Side-chain edits in a nanobody against a thiamine phosphate synthase/TenI domain protein

The target was a thiamine phosphate synthase/TenI domain-containing protein from Candidatus Pelagibacterales.

Target sequence: MPKNIALIYRNYEKKPSKLLITKIRNYCKKREIKFYLANNYKMAVNLNLDGVYLPSFNKQIIFNIFSKRKNFLVLGSAHNIQEIITKQKQGCKLIFLAPIFKVNKKKHFLGINKFNQLSVNKKINFIALGGINNLNIKKINLLNCYGFAGISWIKKNGLRKLRPFLNCLNLQ

Starting nanobody, numbered sequentially like the target: EVQLVESGGGLVQAGGSLRLFCAASGFTVSSEEMAWLRQAPGKRREWVALISRGGGTFYADSVKDRFTISRDNAKNTVSLQMNSLKPEDTAIYFCARLFFDLPDLWGQGTQVTVSS

Here is the predicted structure of the unmutated complex.
């Protein structure tokens, strides 16, 4: 099994199936894969998942404390400084900034300067994501980042059956 | 080559309705996570609505219960139905394709102006 894999369930339905999420959790547990659920903080706590993922568009501040587990991690994604501030207020300790490099012909991407402008707060672990390949991997050394992630690497490693609602993270 | 083109903007009185359309070319909207964002004068671009590959939706609190995002796979379009419009909804509205919940492709935008 590949090391440093995380699975994030991001199918944004209002009421995700508890049965399905439990099946994914058990699969991840057997393989030592970290499992995060998007948005649904209560279900993530109640099913004892590794944490929750709060996407860039989620601005809700959770006022209730649902978990006191020291290993429960809140992940986030952000595209600009205002979203980073919101993610920090939401308790995110790890924030994906993406896409760092060009992913498609006409896409917007951050680039090194913008990534470094956004990643100044040392209390947050910033992860570079998107467009990372063999031609630009050494440019990661120019980023002020905690690590980097790739989706295409994760798709190779046996999660094809769950592909429509799965994204995996490879941290180094 | 991939493209997004928004249409349907215009001037409308407060309390009125408007439907925006986003036509995609070079890719299939049903295979992607798609969103509407908006930018009011002097303001930063903000999230309005999102539809996932699986059909799940998200709405900003300011538009919840008034706006509806949907897609038409046969026409390869995404639309935004906007009801009970307020002057605060005045903005340029952008359609976007998302990569990991972050925009990676934008349209040129369409102006919506809500008069009081």
């Amino acid at each position: 099994m590949p090391k440093n894999i995380a699975l994030i369930y991001r199918n944004y339905e209002k009421k995700p199936s508890k049965l399905l999420i439990t099946k994914i959790r058990n699969y991840c547990k057997k393989r030592e894969i970290k499992f995060y659920l998007a948005n649904n903080y209560k279900m993530a706590v109640n099913l004892n998942l590794d944490g929750v993922y709060l996407p860039s568009f989620n601005k809700q501040i959770i006022f209730n404390i649902f978990s006191k587990r020291k290993n429960f991690l809140v992940l986030g994604s952000a595209h600009n400084i205002q979203e980073i501030i919101t993610k920090q207020k939401q308790g995110c300790k790890l924030i994906f900034l993406a896409p760092i490099f060009k992913v498609n012909k006409k896409k917007h991407f951050l680039g090194i300067n913008k990534f470094n402008q956004l990643s100044v707060n040392k209390k947050i672990n910033f992860i570079a994501l998107g467009g990372i390949n063999n031609l630009n991997i050494k440019k990661i050394n120019l980023l002020n980042c905690y690590g980097f992630a790739g989706i295409s690497w994760i798709k190779k490693n046996g999660l094809r059956k769950l592909r429509p609602f799965l994204n995996c993270l490879n941290l180094q | 080559e991939v493209q997004l083109v928004e249409s349907g903007g215009g001037l409308v009185q407060a309390g009125g309705s408007l439907r925006l359309f986003c036509a995609a070319s070079g890719f299939t909207v049903s295979s992607e996570e798609m969103a509407w964002l908006r930018q009011a004068p002097g303001k930063r671009r903000e999230w309005v609505a999102l539809i996932s590959r699986g059909g799940g939706t998200f709405y900003a609190d300011s538009v919840k219960d008034r706006f509806t995002i949907s897609r038409d796979n046969a026409k390869n379009t995404v639309s935004l139905q906007m009801n009970s419009l307020k002057p605060e909804d005045t903005a340029i509205y952008f359609c976007a394709r998302l990569f990991f919940d972050l925009p990676d492709l934008w349209g040129q935008g369409t102006q919506v102006t809500v008069s009081s």

All structures and effects on binding described here were computational predictions, not measurements.

1. The first variant was G56A/R97Q. Binder G56, in CDR2, grazed target N11, Y12 and E13, while R97, in CDR3, lay near the like-charged target K107. The pair seemed to diminish predicted affinity and was dropped. No reliable pose emerged, so any benefit of removing the charge could not be separated from the effect of replacing glycine.

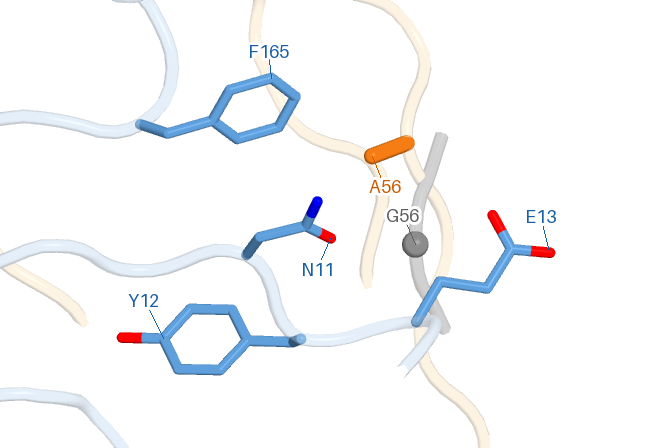
G56A beside target N11, Y12, E13 and F165, with the old side chain gray, the new one orange and target residues blue. Each close-up shows one of several predicted models, with close polar atoms joined by dashes; some don't hold up in repeat predictions, and the text doesn't count them.

2. In E33Y/D101M/L105N, binder E33 (CDR1) and D101 (CDR3) had both formed salt bridges with target R10. D101 had also hydrogen-bonded to target Y12 and Y53, while L105 brushed target K106. The prediction was much worse binding. The complex could not be modelled reliably, but removing both acidic partners of R10 was a plausible cause.

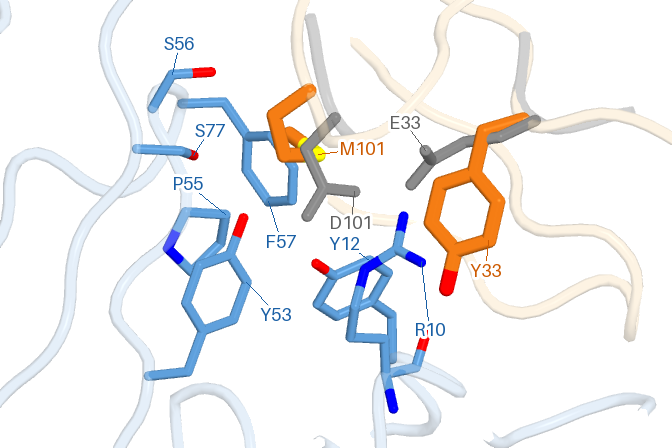
D101M and E33Y overlaid on the earlier pose, with target R10, Y12, Y53 and F57.

3. E33W/G54Y/T57Y replaced the binder's E33, partner of target R10, and two CDR2 residues: G54, without steady contact, and T57, barely reaching target Y12. Predicted recognition of the target was far poorer, with no dependable pose. The missing charge, the added aromatic bulk or both may have been responsible.

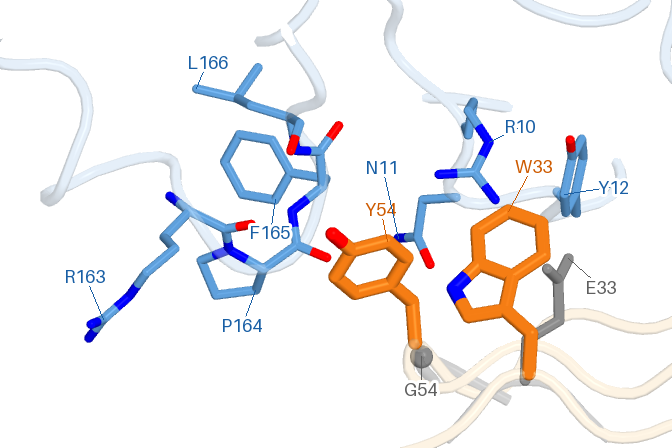
E33W and G54Y overlaid on the earlier pose, near target R10, N11, P164 and F165.

4. R53P changed a CDR2 arginine that had no persistent target contact. Relative to the starting design, still the best so far, it greatly weakened the predicted association. The pose became uncertain, and lost contacts offered no explanation, although proline may have restricted the loop's shape.

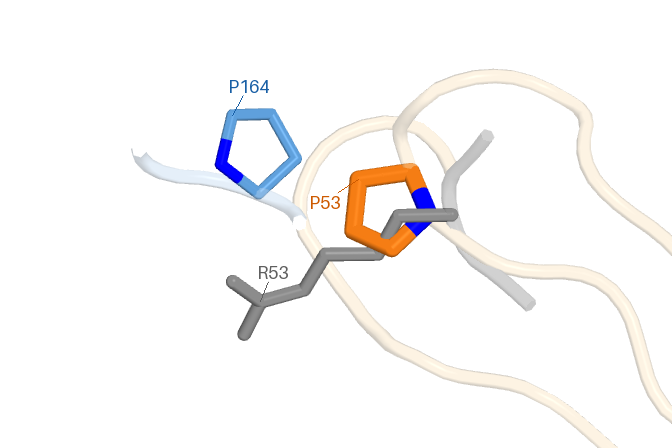
R53P with target P164.

5. L50I altered a CDR2 leucine resting against target F57. The edit seemed to enhance predicted affinity and was carried forward. Isoleucine kept that contact, while binder S52 gained hydrogen bonds to target N11 and binder D101 packed against target Y53. Branching nearer the backbone may have settled the neighbouring residues without sacrificing hydrophobic contact.

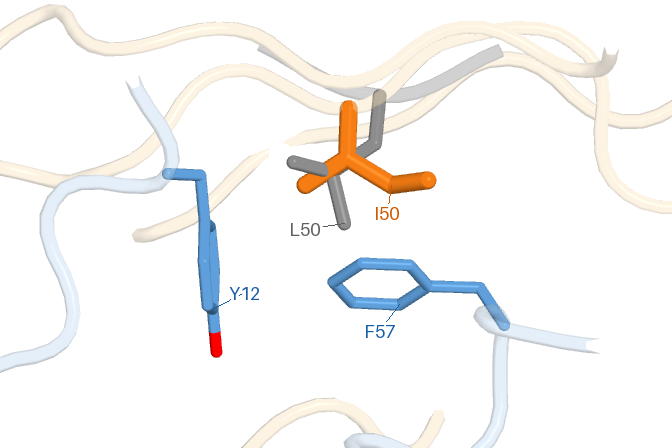
L50I with target Y12 and F57.

6. E33G/F58A/L102Y changed the binder's acidic E33, the CDR2 residue F58, which lay against target F57 and N58, and the CDR3 residue L102, which touched target A78, H79 and A98. Binding was expected to be much worse, and no credible pose was found. Lost charge, reduced packing and crowding by tyrosine were all possible causes.

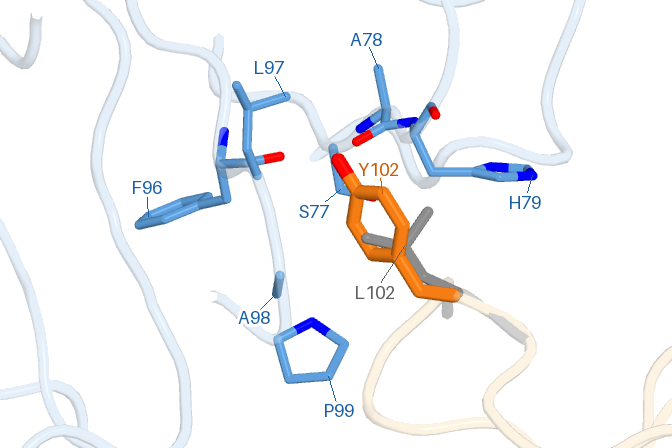
L102Y overlaid on the earlier pose, among target A78, H79, F96 and A98.

7. In G26W/T57L/F99L, binder G26 (CDR1) had no stable contact and T57 skimmed target N11 and Y12. F99, in CDR3, covered a largely nonpolar patch of target A98, P99, V103, L129, G130 and I151. Modelled recognition was far poorer, and the pose was unresolved. Leucine may have covered the patch less fully, though the other edits could also have contributed.

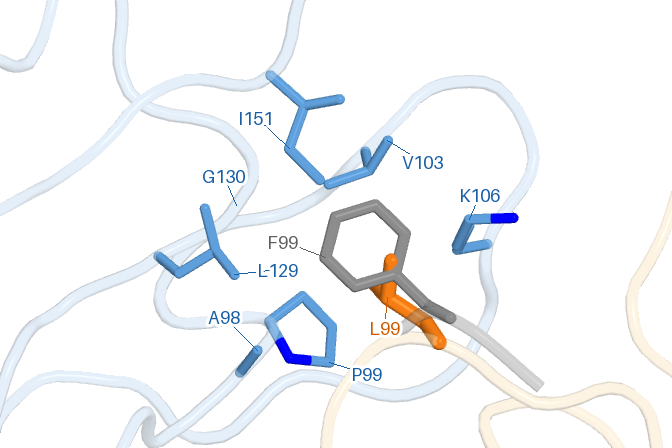
F99L overlaid on the earlier pose, with target A98, V103, L129 and I151.

8. F99Y/D104Y changed the same phenylalanine and a CDR3 aspartate whose backbone hydrogen-bonded to that of target H108. Relative to the best design so far, the pair strengthened the predicted association, and both edits were kept. Binder Y99 preserved the phenylalanine's contacts, while Y104 packed against target P99, V103, K106 and H108 and hydrogen-bonded to target N104. Binder R53 also reached the backbone of target L166. The broader contact at binder position 104 offered a plausible explanation, but neither edit was tested alone.

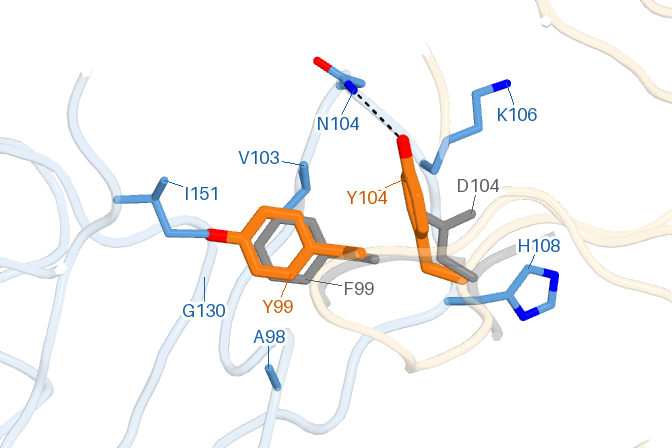
F99Y and D104Y with target A98, V103, N104, K106 and H108.

9. In R97A/F100M, binder R97 had only grazed target N104, whereas F100, in CDR3, had packed against target I8, R10, Y53, S77, F96, L129, I151, N167 and L169. The pair seemed to diminish predicted affinity sharply. A97 made no steady contact, and M100 retained only target R10, Y53, F96 and L129. A flexible methionine probably filled this pocket less well than a ring, although R97 might also have supported the loop.

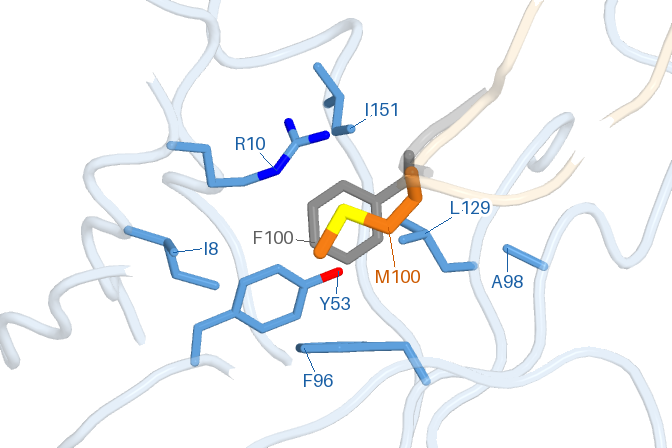
F100M among target I8, R10, Y53, F96, L129 and I151.

10. G55H/P103L replaced a CDR2 glycine at the edge of target N11 and a CDR3 proline lying against target H79. The computed result was much worse binding, without a trustworthy pose. Glycine permits unusual backbone angles and proline restricts them, so either edit could have reshaped its loop.

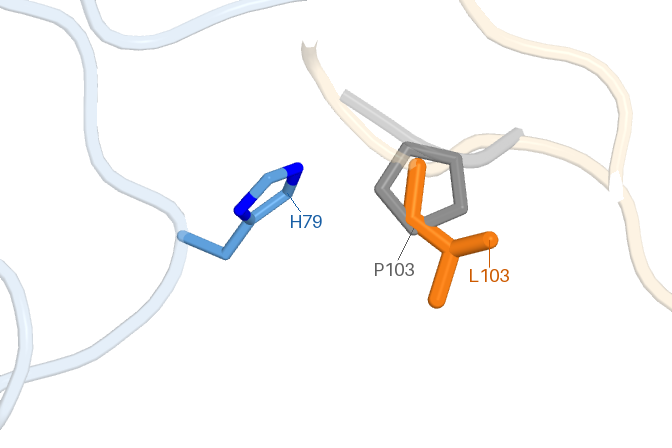
P103L with target H79.

11. In S52A/F58I/L102S, binder S52 had hydrogen-bonded to target N11, F58 had packed on target F57 and N58, and L102 had touched target A78, H79 and A98. Predicted recognition was better, and all three edits were retained. A52 packed on target N11, and I58 kept target F57. S102 hydrogen-bonded to target H79 and the backbone of target A98, suggesting that a small polar residue suited this site. The backbones of binder G54 and G55 now bonded to target N11, and that of D101 to target H79. These gains may have outweighed losses such as the bond from binder W47 to target E83, but no edit could be credited individually.

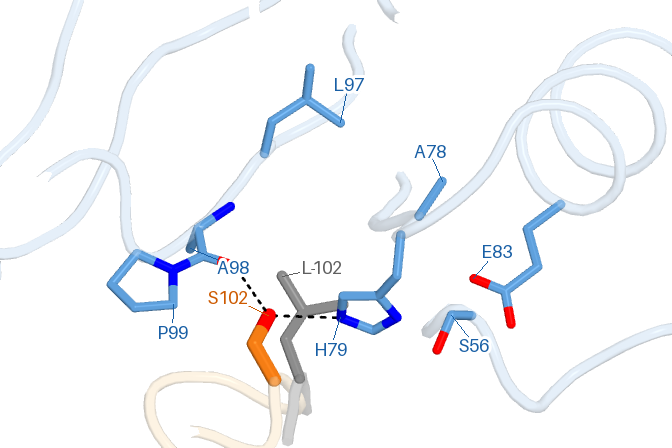
L102S with target A78, H79, E83 and A98.

12. G54L replaced a binder glycine whose backbone now hydrogen-bonded to target N11 and P164. Relative to the best design so far, it greatly weakened the modelled association. Leucine lost those bonds and merely brushed target E13, while binder A52 left target N11 and R53 left target R163 and P164. Glycine probably allowed a close approach or backbone shape that leucine did not.

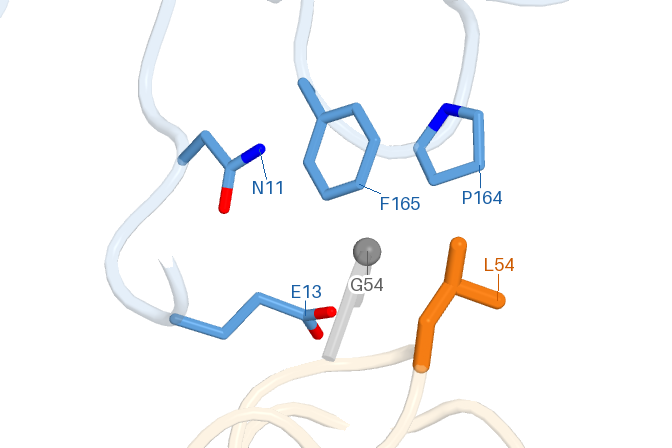
G54L with target N11, E13, P164 and F165.

13. Y99I removed the binder ring covering target A98, V103, L129, G130 and I151. The edit seemed to diminish predicted affinity. Isoleucine touched target P99, V103 and I151 but missed A98, L129 and G130, and binder R53 lost its hydrogen bonds to the target backbone. Hydrophobicity alone apparently could not replace the ring's reach.

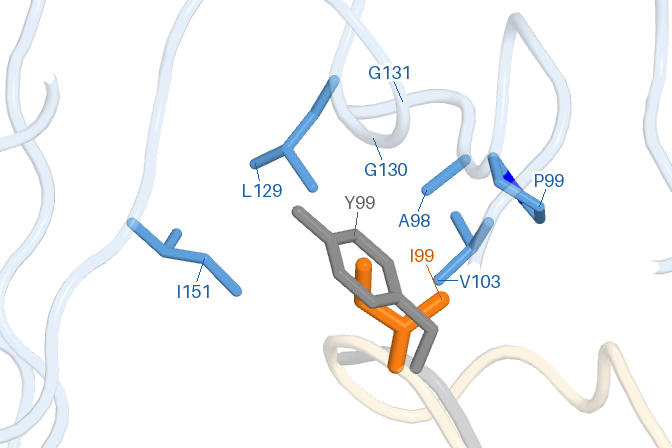
Y99I with target A98, P99, V103, L129, G130 and I151.

14. In G55A/D101N/S102T, binder G55 had bonded to target N11, D101 had paired with target R10, and S102 had bonded to target H79 and A98. The expected outcome was much worse binding. A55 only grazed target E13, N101 hydrogen-bonded to target R10, Y12 and Y53 without a salt bridge, and T102 packed where serine had hydrogen-bonded. Each conservative edit thus gave up a polar interaction, and any could have contributed.

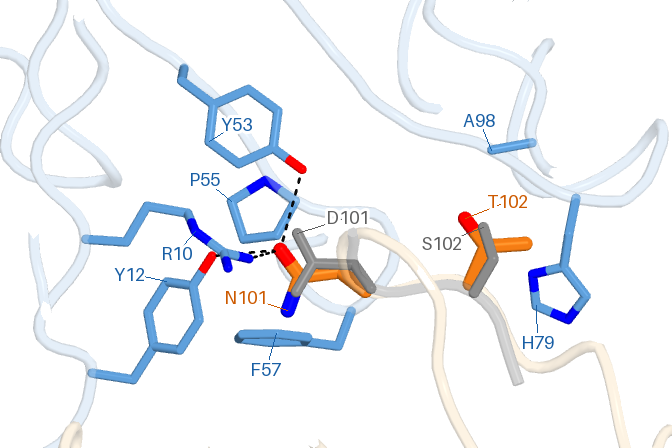
D101N and S102T with target R10, Y12, Y53, H79 and A98.

15. Y99W enlarged the binder ring on the nonpolar patch around target A98, V103 and L129. Predicted recognition was far poorer. Tryptophan kept target V103, L129, G130 and I151 but lost A98, and binder V2, A52 and R53 lost contacts elsewhere. The larger ring may have shifted the whole nanobody, suggesting that this site favored an intermediate size.

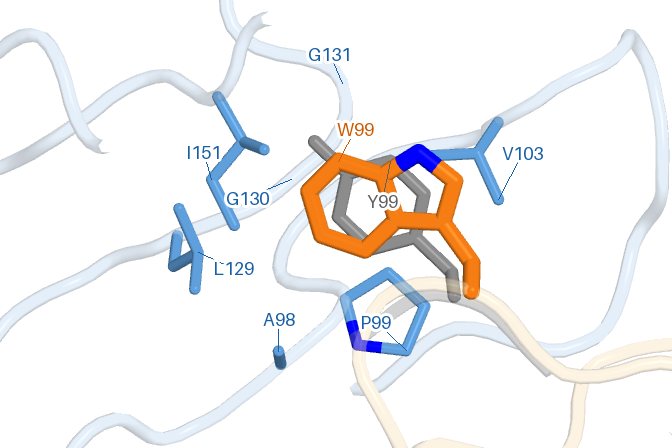
Y99W with target A98, V103, L129, G130 and I151.

16. Y99S/D101G/L105F changed the same binder tyrosine, the aspartate engaging target R10, Y12 and Y53, and a leucine resting on target K106. Compared with the best design so far, it severely weakened the predicted association. No reliable pose remained, plausibly because both the ring and the charge had gone; the effect of F105 was unknown.

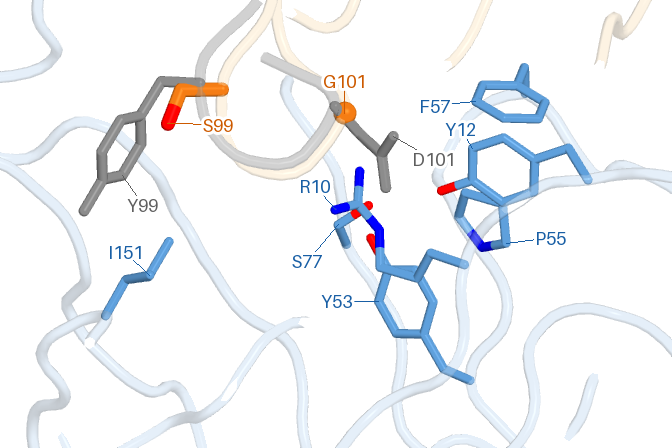
D101G and Y99S overlaid on the earlier pose, with target R10, Y12, Y53 and I151.

17. G54T/D101E altered the binder glycine bonded to target N11 and P164 and lengthened the acidic partner of target R10. The pair seemed to diminish predicted affinity markedly. E101 kept the salt bridge and hydrogen bonds, whereas T54 traded its backbone bonds for packing on target P164 and F165. Together with G54L, this pointed toward the loss of glycine, although a cost from glutamate could not be excluded.

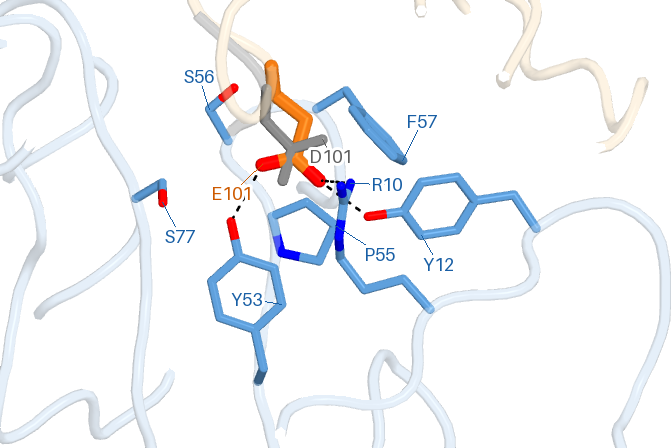
D101E with target R10, Y12, Y53, P55 and F57.

18. In R53P/G54L, binder R53 had packed on target W153 and P164 and bonded to the backbones of target R163 and L166, while G54 had bonded to target N11 and P164. The prediction was worse binding. P53 touched only target P164, L54 lay against target F165, and binder G55 and G56 lost their bonds to target N11. Nonpolar packing apparently did not replace this network, although the contacts did not explain why the penalty was milder than for G54L alone.

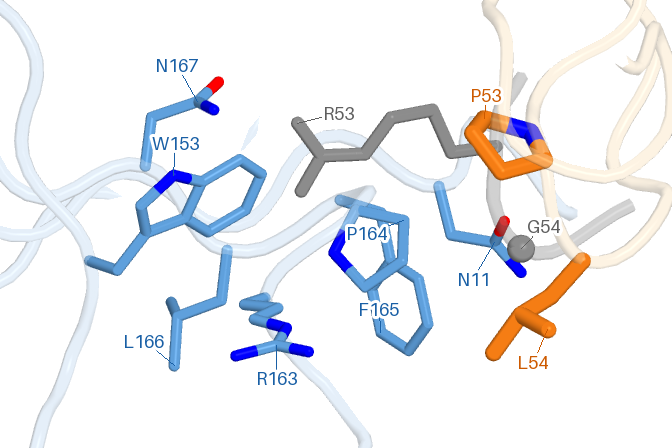
R53P and G54L with target N11, W153, R163, P164, F165 and L166.

The best design overall was variant 11, carrying L50I/S52A/F58I/F99Y/L102S/D104Y. It was predicted to bind far better than the starting nanobody, with a confidently modelled interface.

Final sequence: EVQLVESGGGLVQAGGSLRLFCAASGFTVSSEEMAWLRQAPGKRREWVAIIARGGGTIYADSVKDRFTISRDNAKNTVSLQMNSLKPEDTAIYFCARLYFDSPYLWGQGTQVTVSS

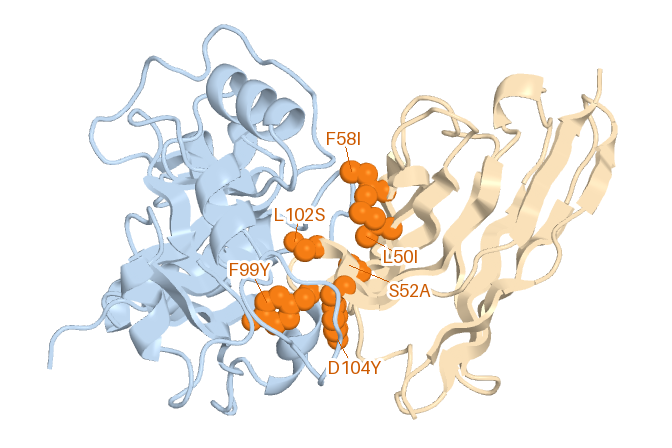
The final complex, with the target pale blue, the binder pale orange and side chains differing from the start shown as orange spheres.

The predictions favored an interface built around CDR3. Binder position 99 suited tyrosine or phenylalanine on the patch around target V103 and L129, with isoleucine apparently too short and tryptophan too large. The best design kept F100 in the pocket lined by target I8, F96 and I151, and the acids E33 and D101 against target R10. It also used a small hydroxyl side chain at binder position 102, beside target H79, and a tyrosine at 104, reaching target V103 and N104, although these preferences rested on combined edits.

In CDR2, the predictions favored isoleucine at binder position 50 and accommodated it at 58, both against target F57. They also favored keeping R53 against the target backbone at R163 and L166, and the small residues A52, G54, G55 and G56 close to target N11. The changes to avoid were proline at binder position 53, side chains in that glycine run, especially at 54, and removal of the CDR3 rings or the acidic partners of target R10.